The target is a TBC1 domain-containing protein from Sauria, possibly just one domain of it. Its site combines a helix bearing lysines and hydrophobic side chains with neighboring strands.

Target sequence: MSDDDRKEVVNIQTWINKPDIKHHFPCSEVKESGHMFPSHLLVTTTHMYCLREIVSRKGFAYIQSRQALNAVVKITSKKKHPELITFKYGNSTASGIEILAIERYLIPNAGDATKAIKLQIMKVLDALES

The binder is a nanobody, starting from: EVQLVESGGGLVQPGRSLTLSCAASGFTSDNDVLGWYRQAPGKQRELVAAILDGRTDYADSVKGRFTISRDNAKNSIYLQMNSLRPEDTALYYCAKLAFDSDDDSNGPIKMYWGQGTQVTVSS

Modelled complex:
């Protein structure tokens, strides 16, 4: 039984149309093995979601990940692969950063996506500092 | 060491305009988000406007009245405030959310703040 059997299944169009979704980026989720999965990166005021498309069940996706925007500690890409964006999530402390999760996405027009996400992170970080 | 220095605040009448300036010292990347926050007495600090590489975002209360801009040569941002209202009275802070642009970066995401410049809109 695969790990996918334990993930929540949602209707993609229903999720994209939720009123708190600020951005939607069609993408591919990229695993360390190099396997790519058609996906949707959804950004709310506070969180980022990866909805991984279910090949056998058109219009439906697994909620593959849910990450708080205030947990983003790095956003990087390689010069040779500018559309392949790496998000690192974790904690920043005085002694350094602790990486708790790494997610990679191949995003068409990745520059626009990262700018939108960075702007949203600024809003979230201020709301939590007070 | 990053320092952000605001200027241009003052006392103005309702309906008038004011331009705030913020000079950033130290290294500032095109990947950093720069912006303006404000805090009125007894209120929480709120984002007014932000800019990243030409992309801008504004609080609903200032859309159409305020404009953020960036001059990369001067390492500065500006806030043009038109049609000022008494409710715009606040201490205005320049802010920077730093992101490292290099793939091999080890630096964390960090927020930097200026000291603030007072804007008072009163008859």
């Amino acid at each position: 039984m695969s790990d996918d059997d334990r993930k929540e299944v949602v209707n993609i169009q229903t999720w994209i149309n939720k009123p708190d979704i600020k951005h939607h980026f069609p993408c591919s989720e990229v695993k360390e093995s190099g396997h790519m999965f058609p996906s949707h990166l959804l950004v709310t005021t506070t969180h980022m979601y990866c909805l991984r498309e279910i090949v056998s069940r058109k219009g439906f996706a697994y909620i593959q990940s849910r990450q708080a925007l205030n947990a983003v500690v790095k956003i990087t890409s390689k010069k040779k692969h500018p559309e392949l964006i790496t998000f690192k999530y974790g904690n920043s402390t005085a002694s350094g950063i602790e990486i708790l999760a790494i997610e990679r996405y191949l995003i068409p027009n990745a520059g626009d996506a990262t700018k939108a996400i960075k702007l949203q992170i600024m809003k979230v970080l201020d709301a939590l500092e007070s | 060491e990053v320092q952000l220095v605001e200027s241009g605040g003052g006392l103005v009448q309702p309906g008038r305009s004011l331009t705030l300036s913020c000079a950033a010292s130290g290294f500032t990347s095109d990947n950093d988000v720069l912006g303006w926050y404000r805090q009125a007495p007894g209120k929480q600090r709120e984002l007014v406007a932000a800019i990243l590489d030409g992309r801008t975002d504004y609080a609903d209360s200032v859309k159409g009245r305020f404009t953020i801009s960036r001059d990369n040569a001067k390492n500065s941002i500006y806030l043009q405030m038109n049609s000022l209202r008494p409710e715009d009275t606040a201490l205005y802070y320049c802010a920077k959310l730093a992101f490292d642009s290099d793939d091999d970066s080890n630096g964390p995401i960090k927020m930097y703040w200026g000291q603030g410049t007072q804007v008072t809109v009163s008859s």

Every verdict on binding here comes from scoring the interface of a predicted structure, so neither structures nor outcomes are measured. Numbering runs sequentially along each chain, without an antibody scheme. Each candidate edits the parent, the best nanobody so far.

The first candidate puts valine in place of Leu34, which grazes target Met122, and tryptophan in place of CDR2's Leu52, which rests against target Lys115, Lys118 and Leu119. It ranks far lower. No reliable pose emerges, perhaps because tryptophan is too bulky to lie against this helix.

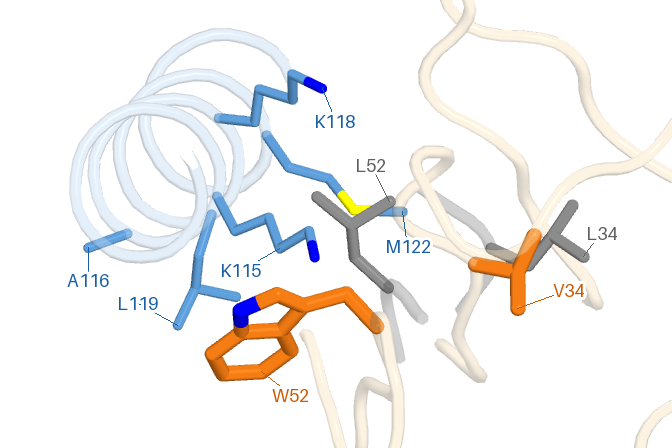
Tryptophan for Leu52 and valine for Leu34 near target Lys115, Leu119 and Met122, with old side chains gray, new ones orange and target residues blue. Only one of the repeated predictions is pictured each time, with dashes for its possible hydrogen bonds; the description keeps to bonds found in a majority of the models.

Next come isoleucine in place of CDR1's Val33, which touches target Lys118 and Met122, and proline in place of Asp53, salt-bridged to target Lys115. The ranking hardly moves, and the parent stays. Ile33 adds target Leu119, while Pro53 trades the bridge for a backbone hydrogen bond, so gains and losses may cancel.

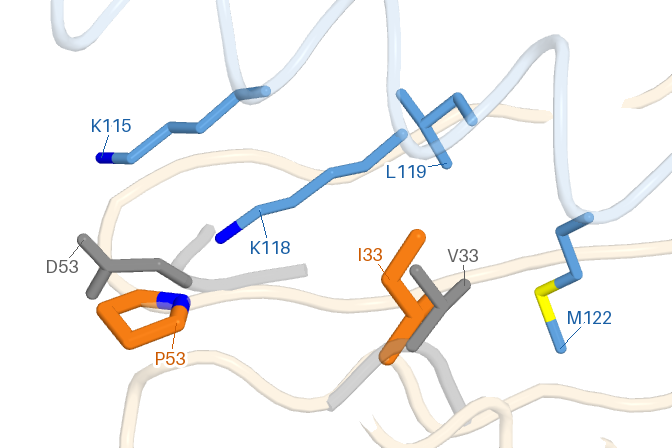
Isoleucine for Val33 and proline for Asp53, beside target Lys115, Lys118, Leu119 and Met122.

Arg55 in CDR2 pairs with target Asp112 and touches Lys115, Ala116 and Leu119; Met111 in CDR3 meets target Met122. With isoleucine in place of Arg55 and valine in place of Met111, the modelled interface improves, and both edits carry forward. Ile55 retains target Lys115 and Leu119, and Val111 reaches target Leu125. Compact hydrophobic packing may outweigh the lost salt bridge, though neither edit is tested alone.

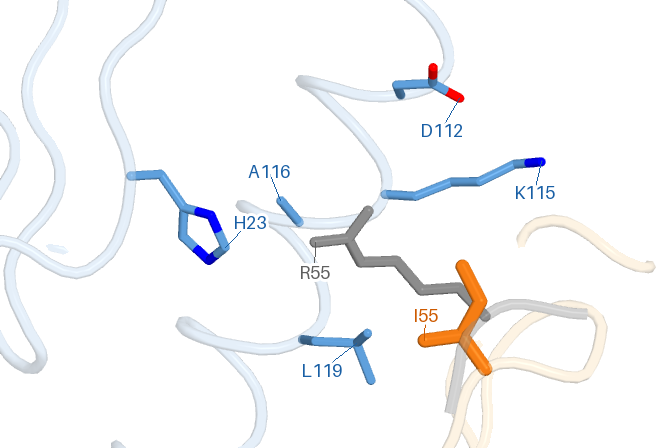
Isoleucine for Arg55, near target Asp112, Lys115 and Leu119.

Arginine returns in place of that Ile55, alongside aspartate in place of Asn106, which skims target Lys74. This candidate comes out behind in the prediction. Arg55 regains target Asp112 but lacks the packing against Lys115, and Asp106 stays peripheral. Either edit could be responsible.

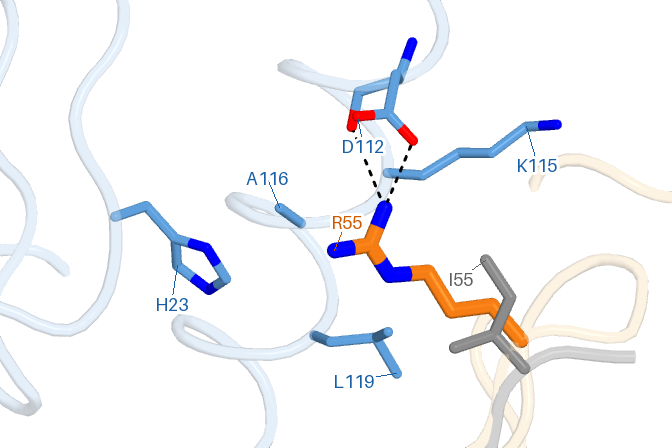
Arginine for Ile55, near target Asp112, Ala116 and Leu119.

In CDR3, tyrosine goes in place of Ser101, marginal to target Thr76 and Ser77, and glutamate in place of Asp104, paired with target Lys78. The calculation disfavors the combination. Tyr101 hydrogen-bonds to target Thr114 and Glu104 keeps the salt bridge, so the contacts do not explain the decline.

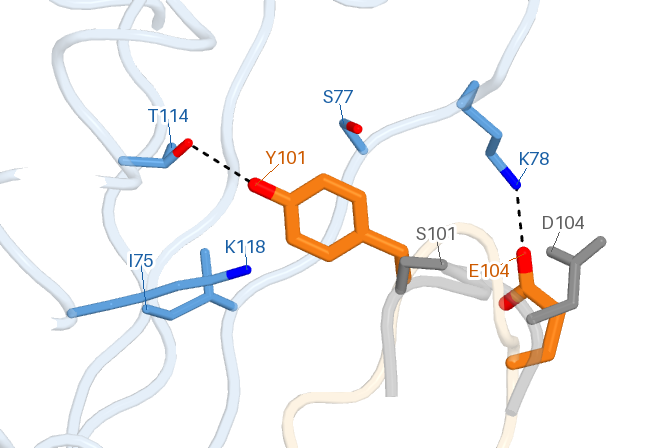
Tyrosine for Ser101 and glutamate for Asp104, with target Lys78 and Thr114.

Another candidate has leucine in place of Val33, against target Lys118 and Met122, and tyrosine in place of Asp57, salt-bridged to target Lys123. It falls far behind, with no dependable pose. Crowding at the helix or the missing charge pair could account for this.

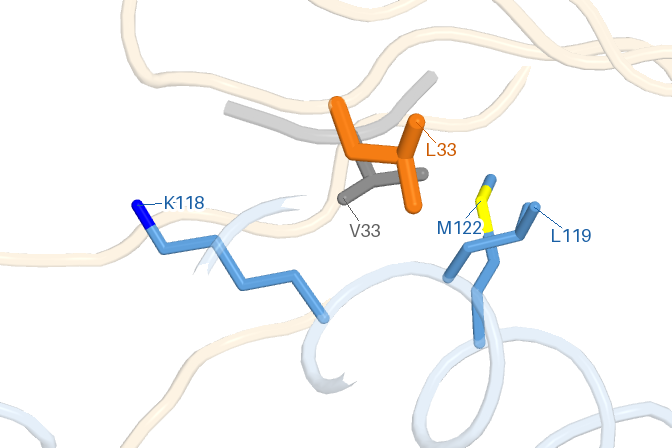
Leucine for Val33, beside target Lys118, Leu119 and Met122.

Alanine in place of the same Val33 accompanies lysine in place of Asp102, which brushes target Lys74 and Thr76. The modelled interface deteriorates. Ala33 keeps only target Met122, and Lys102 finds no stable partner. Reduced packing and positive charge near target lysines are both plausible costs.

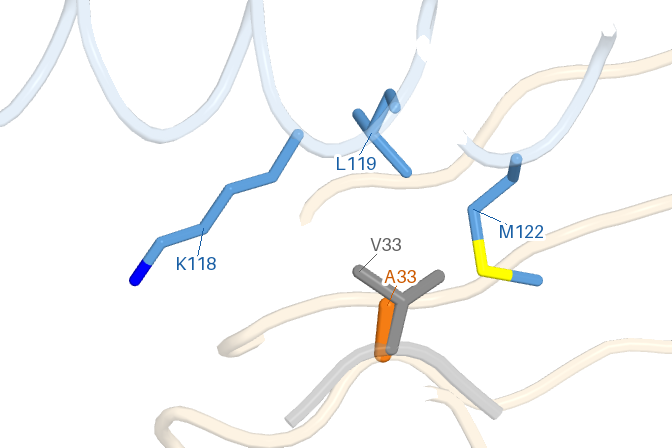
Alanine for Val33, beside target Lys118 and Met122.

Phe99 in CDR3 lies against target Ile75 and Lys118, spanning strand and helix. Aspartate in its place, the sole edit, ranks far lower. Asp99 forms a salt bridge with target Lys118 but leaves Ile75, suggesting that a charge pair cannot replace the ring's nonpolar packing.

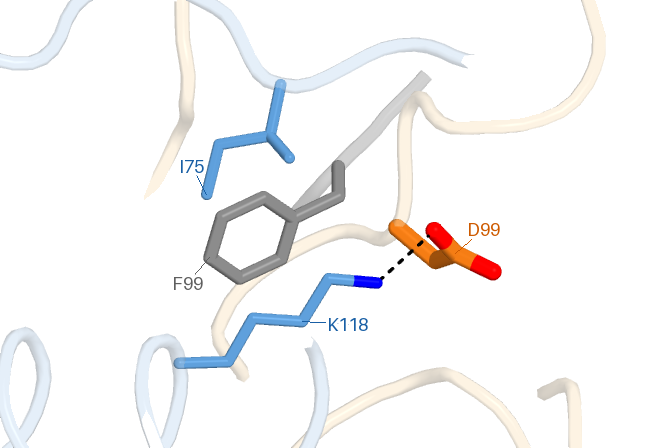
Aspartate for Phe99, with target Ile75 and Lys118.

Phenylalanine in place of Asn106, at the fringe of target Lys74, is disfavored by the calculation. Phe106 leans on that lysine and hydrogen-bonds to it through the backbone. These gains leave the result unexplained, though the loop may prefer a polar residue here.

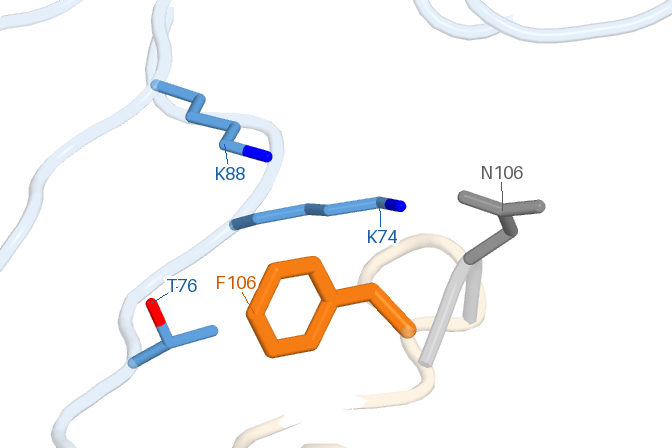
Phenylalanine for Asn106, near target Lys74, Thr76 and Lys88.

Leucine in place of Asn31, which grazes target Lys118, joins tyrosine in place of Phe99, against target Ile75 and Lys118. The modelled interface deteriorates sharply. Tyr99 keeps both contacts and Leu31's backbone bonds to target Lys118, so no clear cause appears. Burying the added hydroxyl might be costly.

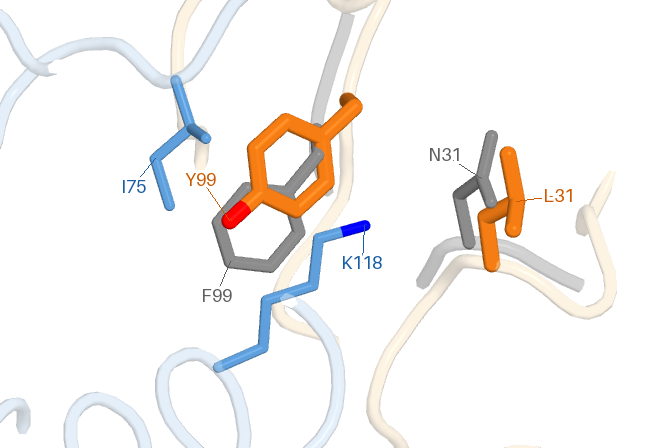
Tyrosine for Phe99 and leucine for Asn31, with target Ile75 and Lys118.

Ile109 in CDR3 sits against target Val72, Val73 and Lys74, bonding backbone to backbone with Val73. Tryptophan goes in its place, with proline in place of Ile55, which covers target Lys115 and Leu119. The pair ranks far lower. Trp109 holds no lasting contact and Pro55 loses target Leu119, so both strand and helix contacts appear to suffer.

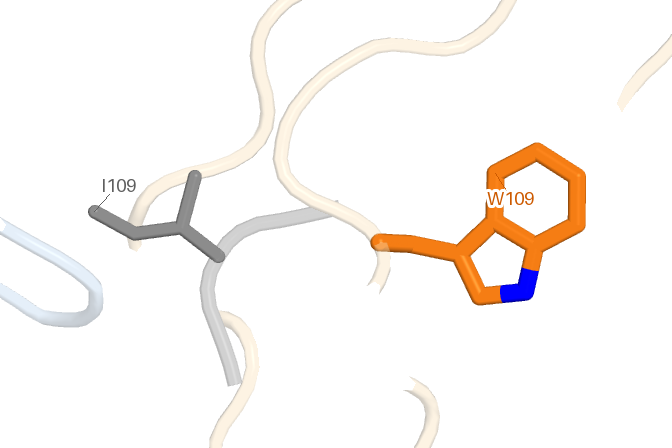
Tryptophan for Ile109, with the old binder laid onto the new pose and no target residue near enough to draw.

Next are lysine in place of CDR3's Leu97, which contacts target Ile121 and Met122, and asparagine in place of Ser105, whose backbone bonds to target Lys74. The calculation strongly disfavors them. Lys97 gains a salt bridge to target Asp126 but loses Ile121, and Asn105 loses the hydrogen bond. Charge probably suits this hydrophobic patch poorly, although either loss may matter.

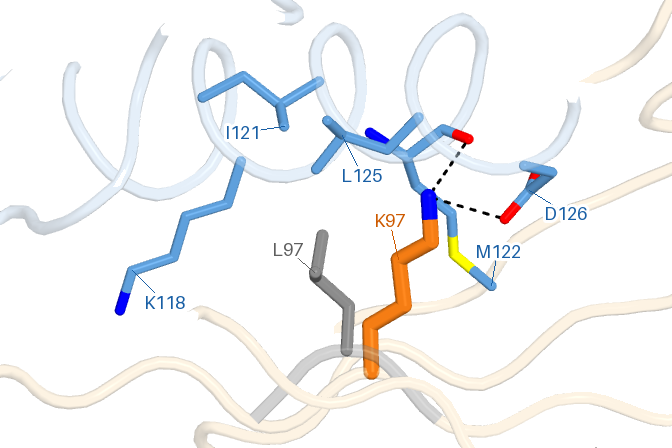
Lysine for Leu97, near target Ile121, Met122 and Asp126.

On its own, tyrosine in place of Leu97, over that same patch, comes out far behind in the prediction. No convincing pose is found, suggesting that the space cannot take a large ring with a polar tip.

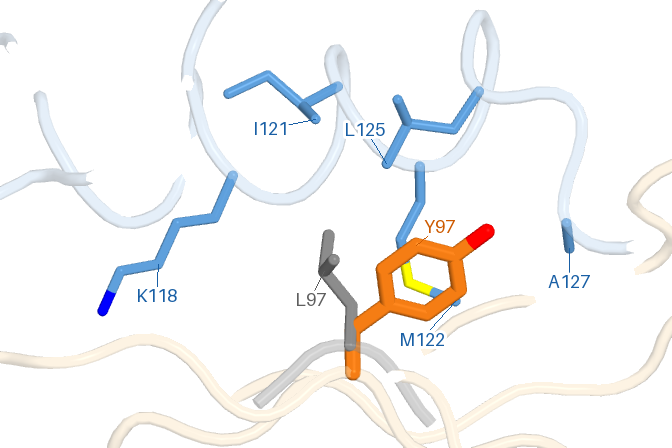
Tyrosine for Leu97, near target Ile121, Met122 and Leu125.

Aspartate in place of CDR2's Ala50, just reaching target Leu119 and Met122, comes with threonine in place of Asp100, just reaching target Ile75 and Thr76. This candidate ranks far lower. Its pose is uncertain; a carboxylate facing hydrophobic helix residues is a plausible cause.

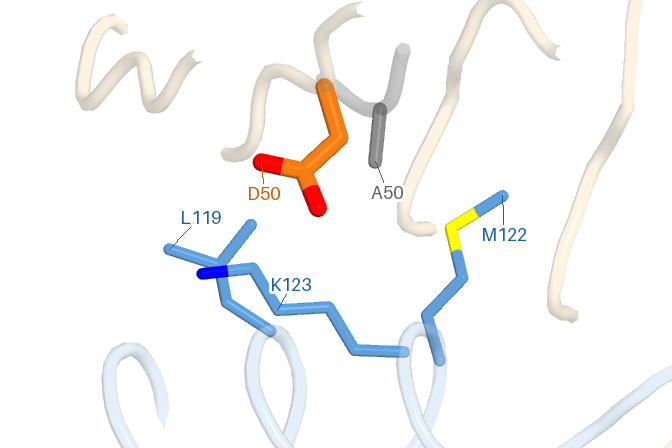
Aspartate for Ala50, facing target Leu119, Met122 and Lys123.

Leucine in place of that same Ala50 is combined with aspartate in place of Phe99, the ring against target Ile75 and Lys118. The modelled interface deteriorates greatly. Leu50 contacts target Leu119, Met122 and Lys123, while Asp99 again pairs with target Lys118 and abandons Ile75. Losing the ring, already damaging alone, probably dominates.

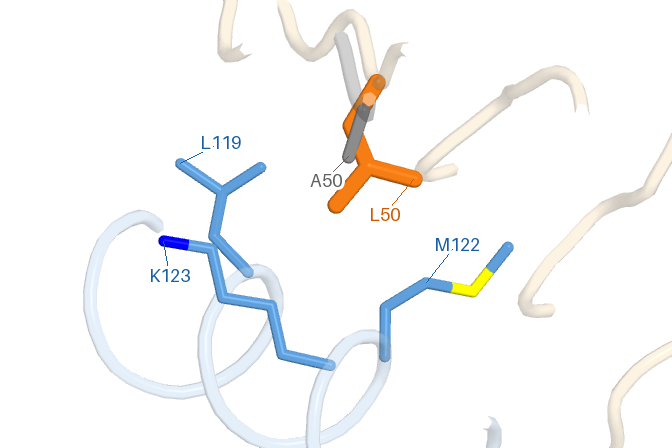
Leucine for Ala50, facing target Leu119, Met122 and Lys123.

Arginine in place of Ile55, against target Lys115 and Leu119, now accompanies lysine in place of Gly107, which skims target Lys74. The prediction is about level, and the parent stays. Arg55 keeps both contacts and pairs with target Asp112, while Lys107's backbone bonds to target Lys74. Position 55 therefore seems to tolerate arginine in some settings.

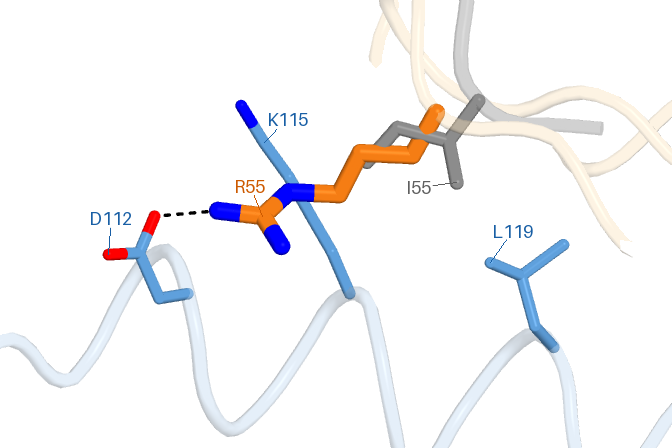
Arginine for Ile55, with target Asp112, Lys115 and Leu119.

Isoleucine goes in place of Ala95, which scarcely reaches target Met122 from the base of CDR3, and aspartate in place of Ser101, marginal to target Thr76 and Ser77. The candidate is favored by the calculation and becomes the parent. Ile95 presses against target Met122, Asp101 has no consistent partner, and binder Tyr37 gains a hydrogen bond to the backbone of target Lys123. Filling a gap may help, as may negative charge near a lysine-rich surface.

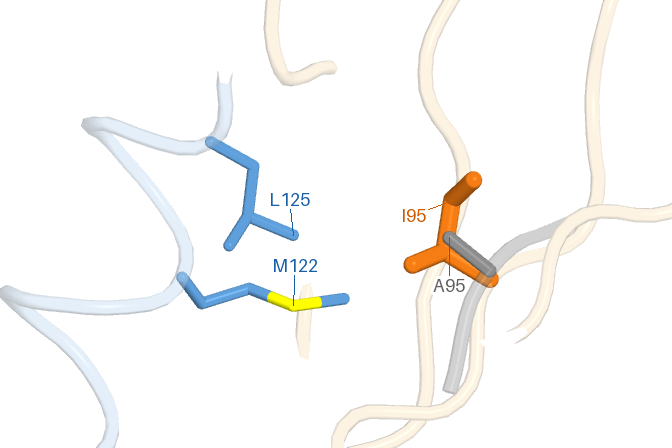
Isoleucine for Ala95, beside target Met122 and Leu125.

Glycine in place of Pro108, which brushes target Val73, ranks higher and is kept. Gly108 itself makes little contact, but binder Asp100 gains a salt bridge to target Lys74, and binder Asp103 engages target Thr76 and Lys88. Binder Asn106 loses its bond to target Lys88, and binder Leu47 its contact with target Met122. A freer backbone probably lets CDR3 resettle along the strands.

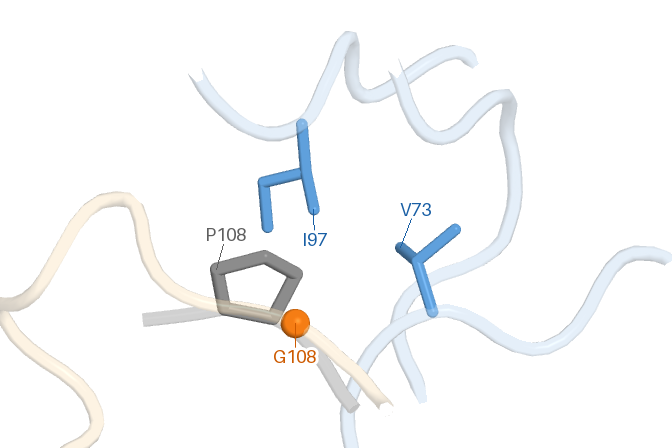
Glycine for Pro108, near target Val73 and Ile97.

This candidate is the best overall. Carrying Ile55, Ile95, Asp101, Gly108 and Val111, it ranks far higher than the start and has a confidently predicted interface.

Final sequence: EVQLVESGGGLVQPGRSLTLSCAASGFTSDNDVLGWYRQAPGKQRELVAAILDGITDYADSVKGRFTISRDNAKNSIYLQMNSLRPEDTALYYCIKLAFDDDDDSNGGIKVYWGQGTQVTVSS

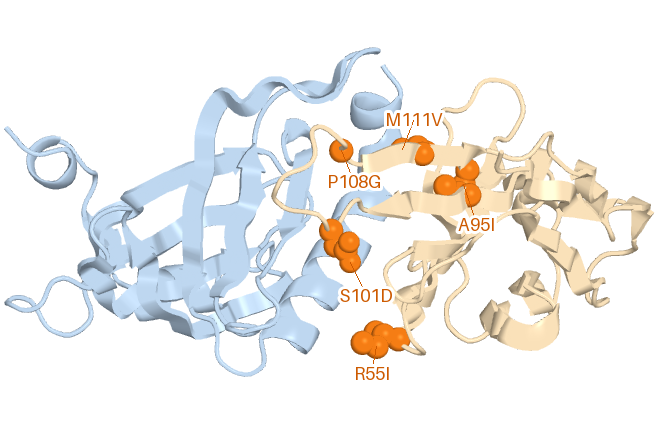
The final complex, with the target pale blue, the binder pale orange and side chains that differ from the start as orange spheres.

The predictions favor a binder that covers the target helix from Lys115 to Leu125 with moderately sized aliphatic side chains: Val33, Leu47, Leu52, Ile55, Ile95, Leu97 and Val111. Binder Tyr37 hydrogen-bonds to the helix backbone, Phe99 spans helix and strand, and Ile109 holds the strand at target Val73. Around this core, binder aspartates 53, 57, 100 and 103 pair with target lysines, and glycine is preferred to proline at binder position 108.

The predictions disfavor aspartate at binder position 99, tyrosine at 97 and phenylalanine at 106. Less certainly, because those edits come in pairs, they also disfavor tryptophan at 52 or 109 and charge at 50 or 97. On this target they favor keeping the hydrophobic core closely fitted and placing salt bridges around its rim.